# Editing a nanobody against ribosomal protein uS9

The target is small ribosomal subunit protein uS9 from Aliarcobacter butzleri.

Target sequence: MAKVYATGRRKTSIAKVWLESGNGQLTINGQTLDAWLGGHESIKKRVMQPLNVAKQETSVNIIVKTLGGGYSAQADAARHGISRALVAFDEQFRTILKPYGLLTRDSRSVERKKFGKKKARKSSQFSKR

Starting nanobody: QVQLVESGGGLVQPGGSLRLSCAASGFEEAGGFLIRMGWFRQAPGQGLEAVAAISVSGRTTYYADSVKGRFTISRDNSKNTLYLQMNSLRAEDTAVYYCAASTRIGGFSAGSFDYWGQGTLVTVSS

The two are predicted to dock like this:
């Protein structure tokens, strides 16, 4: 079966990501996500975000190898790499992931630029309303 | 619930053509979109055979060797409908044809598809 490869980056952190169909197993540097994170729930949510948005949490197996930086930068690199791996598996995931800024190295830049003019204003008003 | 409803089966002479359709509904409640759809068939006394499959983008397709060049799978995502154009039909194509779908990444084996239709009979006979 197809196994796809992608990289993600954040500052000096690089994540190498291998993705294939599976049952929801994810490892970073040979450890489960929970073991790698030591219980930091917010960092776990960032790594899992592309899978949650795409609703593929239990359908893929992912191996991540990170290099450089701290856990937060490595988590962002992994998030970016997982997002790109999903698109490599099927391009339709780009449509799902792009609005969340998950396909750029700095998701704040994409959201701030686009949503600060039109889409972010709409999202803010919707959440207030 | 996800529902898949096949249509277009029937009796056809060898060398003829048929177009199967599969209308999908209810997948929004399953929390996604149909990442993969496919056609499977079961001839009398035989096991289930993968015939063709297609990804949601349409860029990835699978065809069994026995049908390559004769069958074409396609989908219309605006109508949530899967098609199988069957040309140059042969007696060995006689089977019940099933539509299958999944909202998850996976392969093309029958076990990787979560949702199934009831089947439509195709008979190729003089």
């Amino acid at each position: 079966m197809a196994k796809v490869y992608a990289t993600g980056r954040r500052k000096t952190s690089i994540a190498k990501v291998w993705l294939e169909s599976g049952n929801g197993q994810l490892t970073i540097n040979g450890q489960t996500l929970d073991a790698w994170l030591g219980g930091h729930e917010s960092i776990k949510k960032r790594v899992m975000q592309p899978l949650n948005v795409a609703k593929q949490e239990t359908s893929v197996n992912i191996i991540v190898k990170t290099l450089g930086g701290g856990y937060s930068a490595q988590a962002d690199a992994a998030r970016h790499g997982i997002s790109r791996a999903l698109v490599a598996f099927d391009e339709q995931f780009r449509t799902i992931l792009k609005p969340y800024g998950l396909l750029t190295r700095d998701s704040r830049s994409v959201e701030r630029k686009k949503f600060g003019k039109k889409k972010a204003r709409k999202s803010s008003q919707f959440s207030k309303r | 619930q996800v529902q898949l409803v096949e249509s277009g089966g029937g009796l056809v002479q060898p060398g003829g053509s048929l177009r199967l359709s599969c209308a999908a509904s209810g997948f929004e409640e399953a929390g996604g979109f149909l990442i993969r759809m496919g056609w499977f068939r079961q001839a009398p006394g035989q096991g289930l055979e993968a015939v063709a499959a297609i990804s949601v983008s349409g860029r990835t397709t699978y065809y069994a060797d026995s049908v390559k060049g004769r069958f074409t799978i396609s989908r219309d995502n605006s109508k949530n409908t899967l098609y199988l154009q069957m040309n140059s039909l042969r007696a060995e194509d006689t089977a019940v044809y099933y539509c299958a779908a999944s909202t998850r990444i996976g392969g093309f084996s029958a076990g990787s598809f979560d949702y199934w239709g009831q089947g439509t009979l195709v008979t190729v006979s003089s």

Nothing here is measured: all structures and effects on binding are computed. Residues are numbered sequentially along each chain, without an antibody numbering scheme.

At the start, binder Ile105 in CDR3 sits against target Ser21, Gln56, Val60, Phe89 and Phe93, a largely hydrophobic patch. Binder Thr103 and Ile105 form backbone hydrogen bonds to target Gln56, and binder Arg104 rests on target Ser59. Along a helical stretch of the target, binder Phe33 meets Gln92 and Ile96, binder Ile35 meets Phe93, and binder Val56 meets Gln92. Each variant is built on and compared with the baseline, the best design so far.

## V56Y

Binder Val56 in CDR2 lies against target Gln92. With V56Y, predicted affinity increases relative to the starting design.

Tyr56 keeps that contact and adds a backbone hydrogen bond to target Asp90. Elsewhere, binder Phe33 reaches target Phe93, while binder Arg104 leaves target Ser59. The larger side chain may seat the loop better, since a backbone bond needs no tyrosine in itself. The edit is kept.

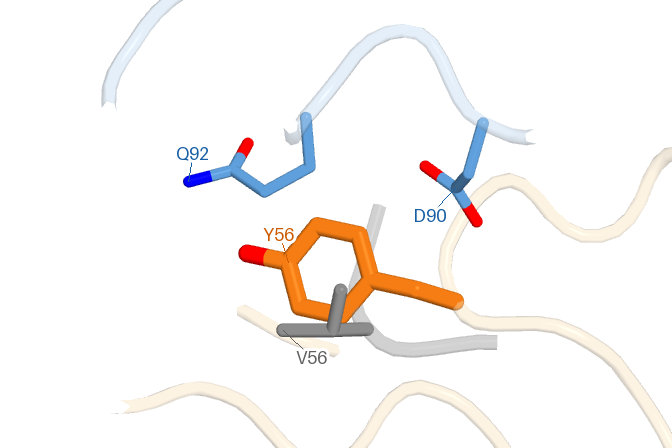
V56Y beside target Asp90 and Gln92, with the old side chain gray, the new one orange and target residues blue. Throughout, dashed lines are the polar contacts of just the one model drawn; a bond that most other predictions lack is treated as absent in the text.

## F33Y

Binder Phe33 in CDR1 now touches target Gln92, Phe93 and Ile96. F33Y is flagged for a predicted loss of affinity.

Tyr33 holds Gln92 and Ile96 but loses Phe93, while binder Arg104 regains target Ser59. The added hydroxyl may pull the ring away from its nonpolar neighbor. The baseline is unchanged.

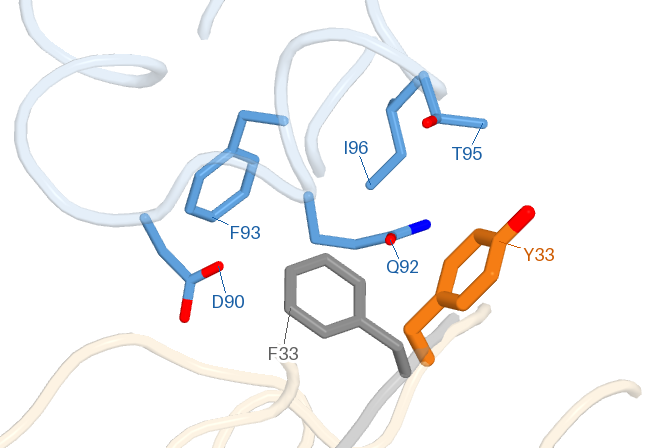
F33Y with target Gln92, Phe93 and Ile96.

## F33Y, S55T, T60F and F108Y

Binder Phe33 contacts target Gln92, Phe93 and Ile96, and binder Ser55 in CDR2 grazes target Asp90. Binder Thr60 in CDR2 and Phe108 in CDR3 have no stable partners. Through these four edits, predicted affinity rises sharply.

Phe60 settles against target Ala2, Val4 and Phe89. Thr55 also meets target Phe89, Tyr108 meets target Met1, and binder Ser57 gains a hydrogen bond to target Asp90. Tyr33 again lacks the Phe93 contact. Broader hydrophobic packing plausibly outweighs a cost from F33Y, though no single edit can take the credit. All four carry forward.

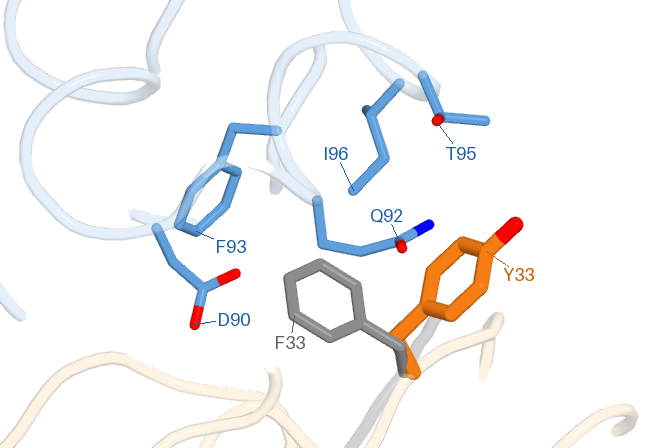
F33Y, one of this variant's edits, with target Gln92, Phe93 and Ile96.

## R36M

Binder Arg36 in CDR1 only brushes target Met1. Introduced into the baseline, R36M produces a gain in predicted binding.

Met36 makes light contact with target Phe89, too little to explain much. Removing a charge beside a hydrophobic surface may be what helps. The edit joins the baseline.

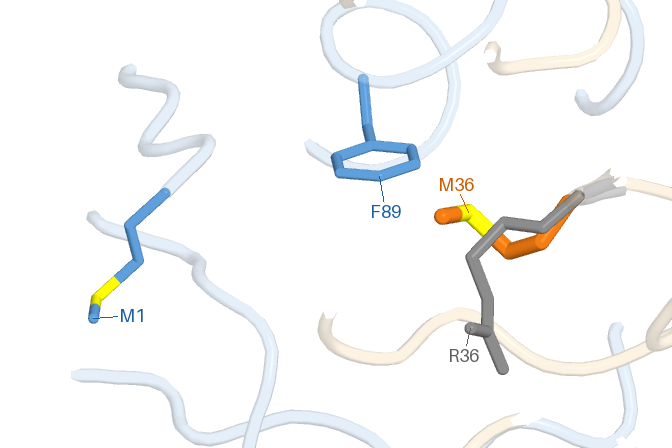
R36M with target Met1 and Phe89.

## Y33M, F60W, R104Q and I105H

Binder Tyr33 touches target Gln92 and Ile96, and binder Phe60 covers target Ala2, Val4 and Phe89. In CDR3, Arg104 rests on target Ser59 and Ile105 fills the hydrophobic patch. This variant is predicted to bind far worse.

No reliable binding arrangement emerges, so the new contacts cannot be read. A polar histidine in the patch is one suspect, but the four edits cannot be separated. None is kept.

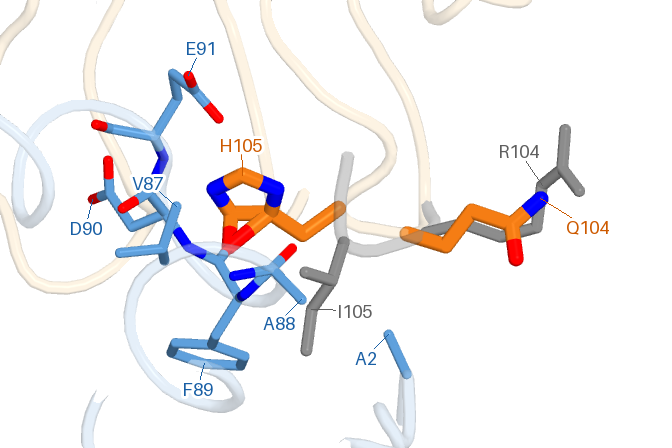
I105H and R104Q, with the old binder laid onto the new pose, near target Ala88, Phe89 and Asp90.

## R59K

Binder Arg59 in CDR2 hydrogen-bonds to the backbone of target Ala88. With R59K, computed affinity increases slightly over the baseline.

Lys59 makes the same bond, as either side chain can donate to a backbone carbonyl. The contacts do not explain the small gain. Lys59 is retained.

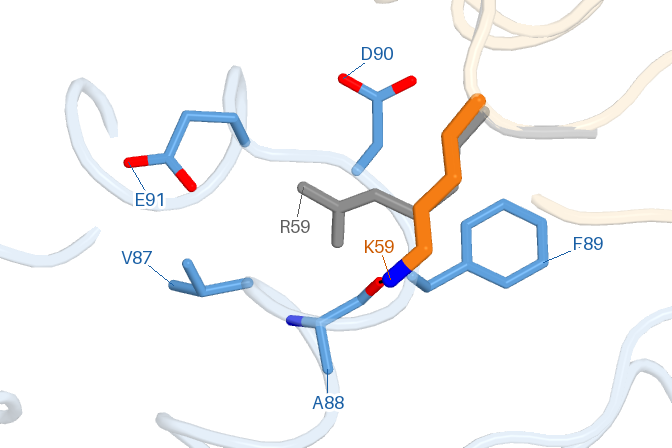
R59K beside target Val87 through Glu91.

## G107T

Binder Gly107 in CDR3 skims target Met1 and Ser21. G107T registers as about neutral for predicted affinity.

Thr107 just reaches Ser21, and binder Thr55 gains a hydrogen bond to target Asp90. This peripheral position seems to accept a small side chain without profiting from it. The baseline keeps glycine.

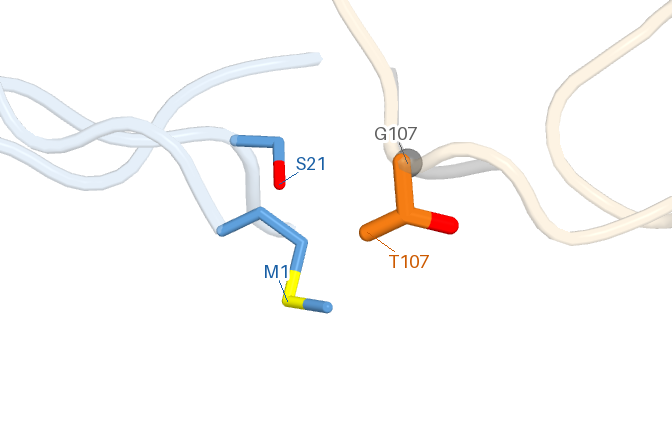
G107T with target Met1 and Ser21.

## M36R, T55S, Y56V and I105L

In the current baseline, binder Met36 and Thr55 both lie against target Phe89, binder Tyr56 engages target Asp90 and Gln92, and binder Ile105 occupies its patch. Through these three reversions and the swap to leucine, modelled affinity falls steeply.

The binder's placement becomes too uncertain to assign contacts. Undoing two individually favorable edits, R36M and V56Y, probably contributes, and leucine's own effect remains unknown. The variant is dropped.

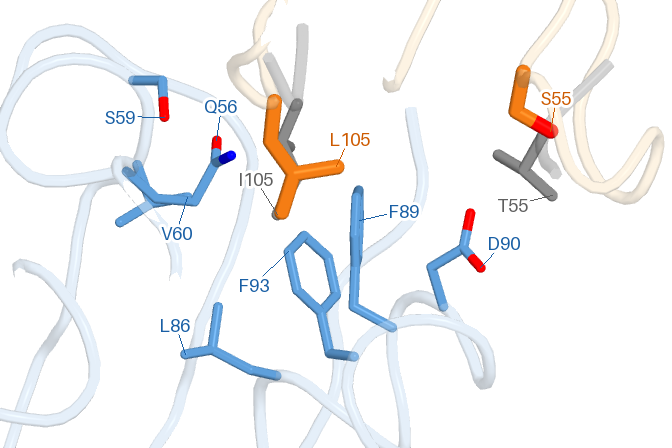
I105L and T55S with target Gln56, Val60, Phe89, Asp90 and Phe93.

## L34I

Binder Leu34 in CDR1 has no lasting contact with the target. Placed in the baseline, L34I produces essentially no net change in predicted binding.

Ile34 forms a backbone hydrogen bond to target Gln92. Binder Ser57 gains bonds to the target backbone at Glu91 and Gln92, as does binder Arg104 at target Thr58. Binder Tyr33, however, loses the packing and hydrogen bond it has with Gln92 in the baseline. These shifts may cancel, and Leu34 stays.

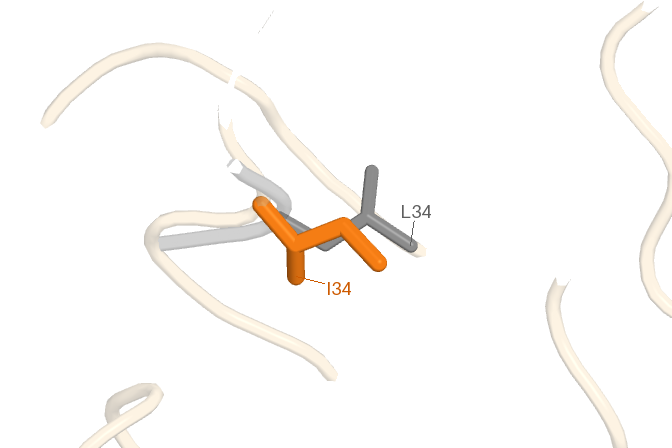
L34I, with no target residue close enough to draw.

## I105T

Binder Ile105 contacts target Ser21, Gln56, Val60, Phe89 and Phe93, with a backbone hydrogen bond to Gln56. The I105T variant is expected to bind much more weakly.

Thr105 still touches both phenylalanines and hydrogen-bonds to target Ser21, Gln56 and Ser59. Binder Arg104 and Gly106 add bonds to target Thr58 and Ser21, respectively. Yet the packing against Ser21, Gln56 and Val60 is gone. Interface hydrogen bonds largely replace bonds to water, so they probably cannot repay the lost nonpolar burial. Ile105 remains.

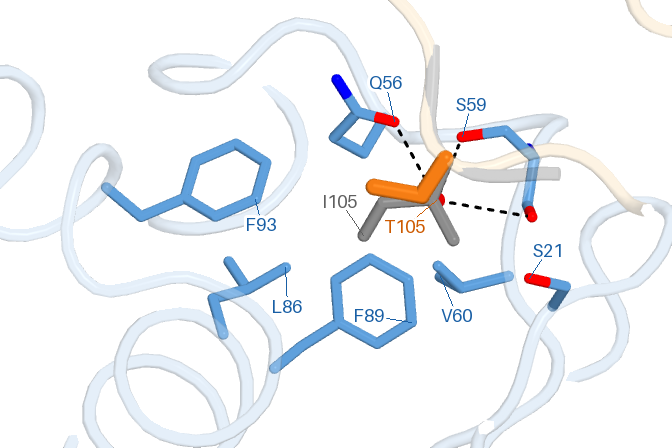
I105T among target Ser21, Gln56, Ser59, Val60, Phe89 and Phe93.

## Y56S, S57K, R104D and I105T

Binder Tyr56 and Ser57 hydrogen-bond to target Asp90, with Tyr56 also against target Gln92. Binder Arg104 touches target Ser59, and binder Ile105 sits in the hydrophobic patch. With these edits, predicted affinity decreases greatly relative to the baseline.

The complex has no trustworthy geometry to inspect. I105T is already very costly alone, and disturbing CDR2 may add to the damage. All four edits are discarded.

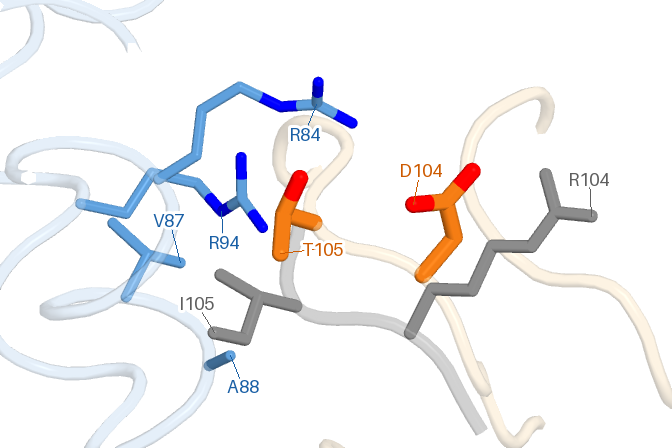
I105T and R104D, with the old binder laid onto the new pose, near target Arg84, Val87, Ala88 and Arg94.

## Y56Q

Binder Tyr56 leans on target Gln92 and makes a backbone hydrogen bond to target Asp90. The prediction flags Y56Q for a loss of affinity.

The glutamine preserves both interactions. Binder Glu29 also gains a salt bridge with target Lys55, and binder Tyr33 reaches target Thr95, so the contacts alone do not explain the loss. Because tyrosine outperforms both valine and glutamine, its broad, rigid ring may fit this surface better. Tyr56 stays.

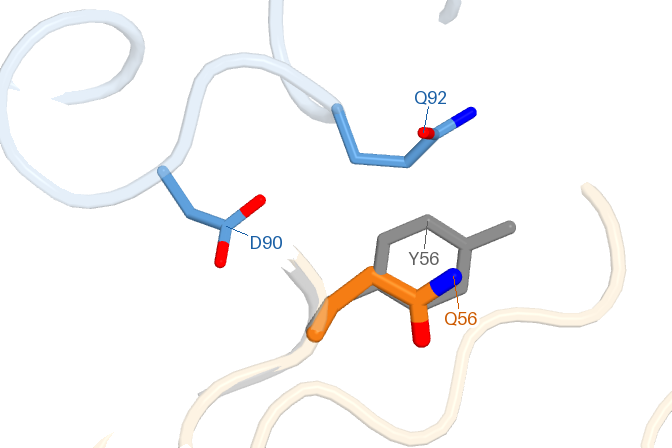
Y56Q with target Asp90 and Gln92.

## M37Q

Binder Met37 in CDR1 makes no consistent contact with the target. Through M37Q, predicted affinity rises.

Gln37 has no stable target partner either. Nearby, binder Tyr33 gives up target Gln92 for target Lys55, and binder Leu34 gains a backbone hydrogen bond to Gln92. The benefit may come indirectly from a reshaped CDR1, although a similar exchange at Gln92 accompanies the neutral L34I. The edit is kept.

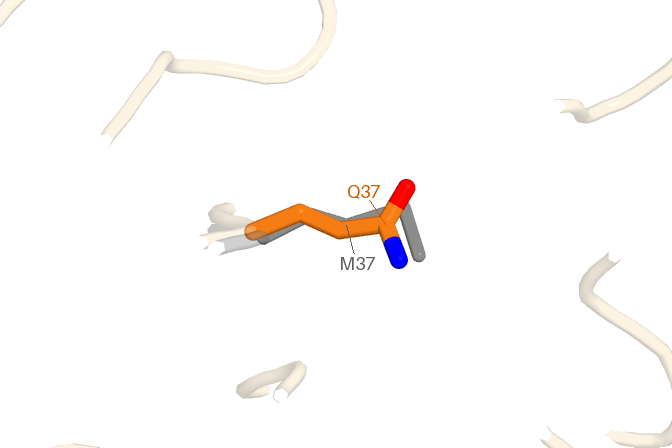
M37Q, with no target residue within drawing range.

## Y108L

Binder Tyr108 in CDR3 now only grazes target Met1 and Ala2. Introduced into the baseline, Y108L produces a loss in computed binding.

Leu108 and binder Tyr62 both settle against target Met1, while binder Met36 and Lys59 gain packing with target Phe89 and Ala88, respectively. These additions do not account for the decline. Tyrosine may help support the shape of CDR3, and it is retained.

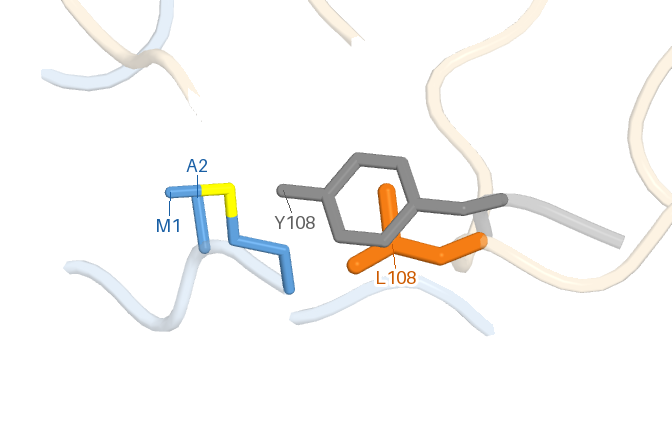
Y108L with target Met1 and Ala2.

## The resulting design

The best design carries F33Y, R36M, M37Q, S55T, V56Y, R59K, T60F and F108Y, and is predicted to bind far better than the start, with a confidently modelled interface.

Final nanobody: QVQLVESGGGLVQPGGSLRLSCAASGFEEAGGYLIMQGWFRQAPGQGLEAVAAITYSGKFTYYADSVKGRFTISRDNSKNTLYLQMNSLRAEDTAVYYCAASTRIGGYSAGSFDYWGQGTLVTVSS

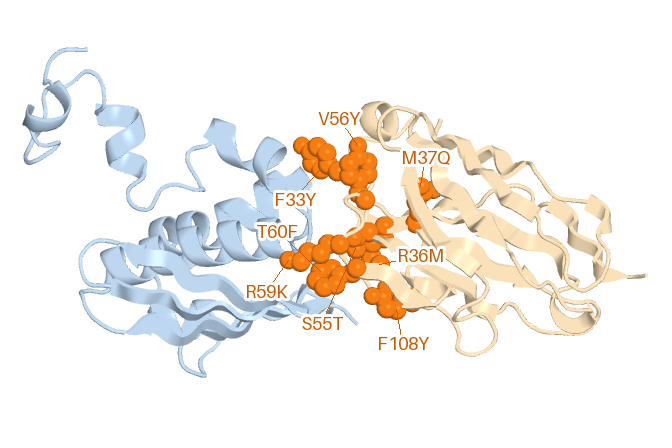
The whole final complex, with the target pale blue, the binder pale orange and side chains that differ from the start as orange spheres.

## What this target wants from a binder

The predictions favor nonpolar coverage of target Val60, Phe89 and Phe93. Binder Ile105 touches all three and is the clearest anchor. Binder Ile35 covers Phe93, binder Thr55 meets Phe89, and the ring of binder Phe60 extends from Phe89 to target Ala2 and Val4, though none of these is tested alone.

Polar contacts surround that core. The CDR3 backbone bonds to target Gln56, and the CDR1 backbone to target Lys55 and Gln92. In CDR2, Tyr56 and Ser57 bond to target Asp90, and Lys59 donates to the backbone of target Ala88.

On the binder, the predictions prefer tyrosine to valine or glutamine at 56, uncharged methionine to arginine at 36, glutamine to methionine at 37, tyrosine to leucine at 108 and, narrowly, lysine to arginine at 59. Tyr33 arrives within a favorable group but is unfavorable alone. The predictions weigh most heavily against making position 105 small and polar, even for extra hydrogen bonds, and against replacing Ile105 together with other established contact residues.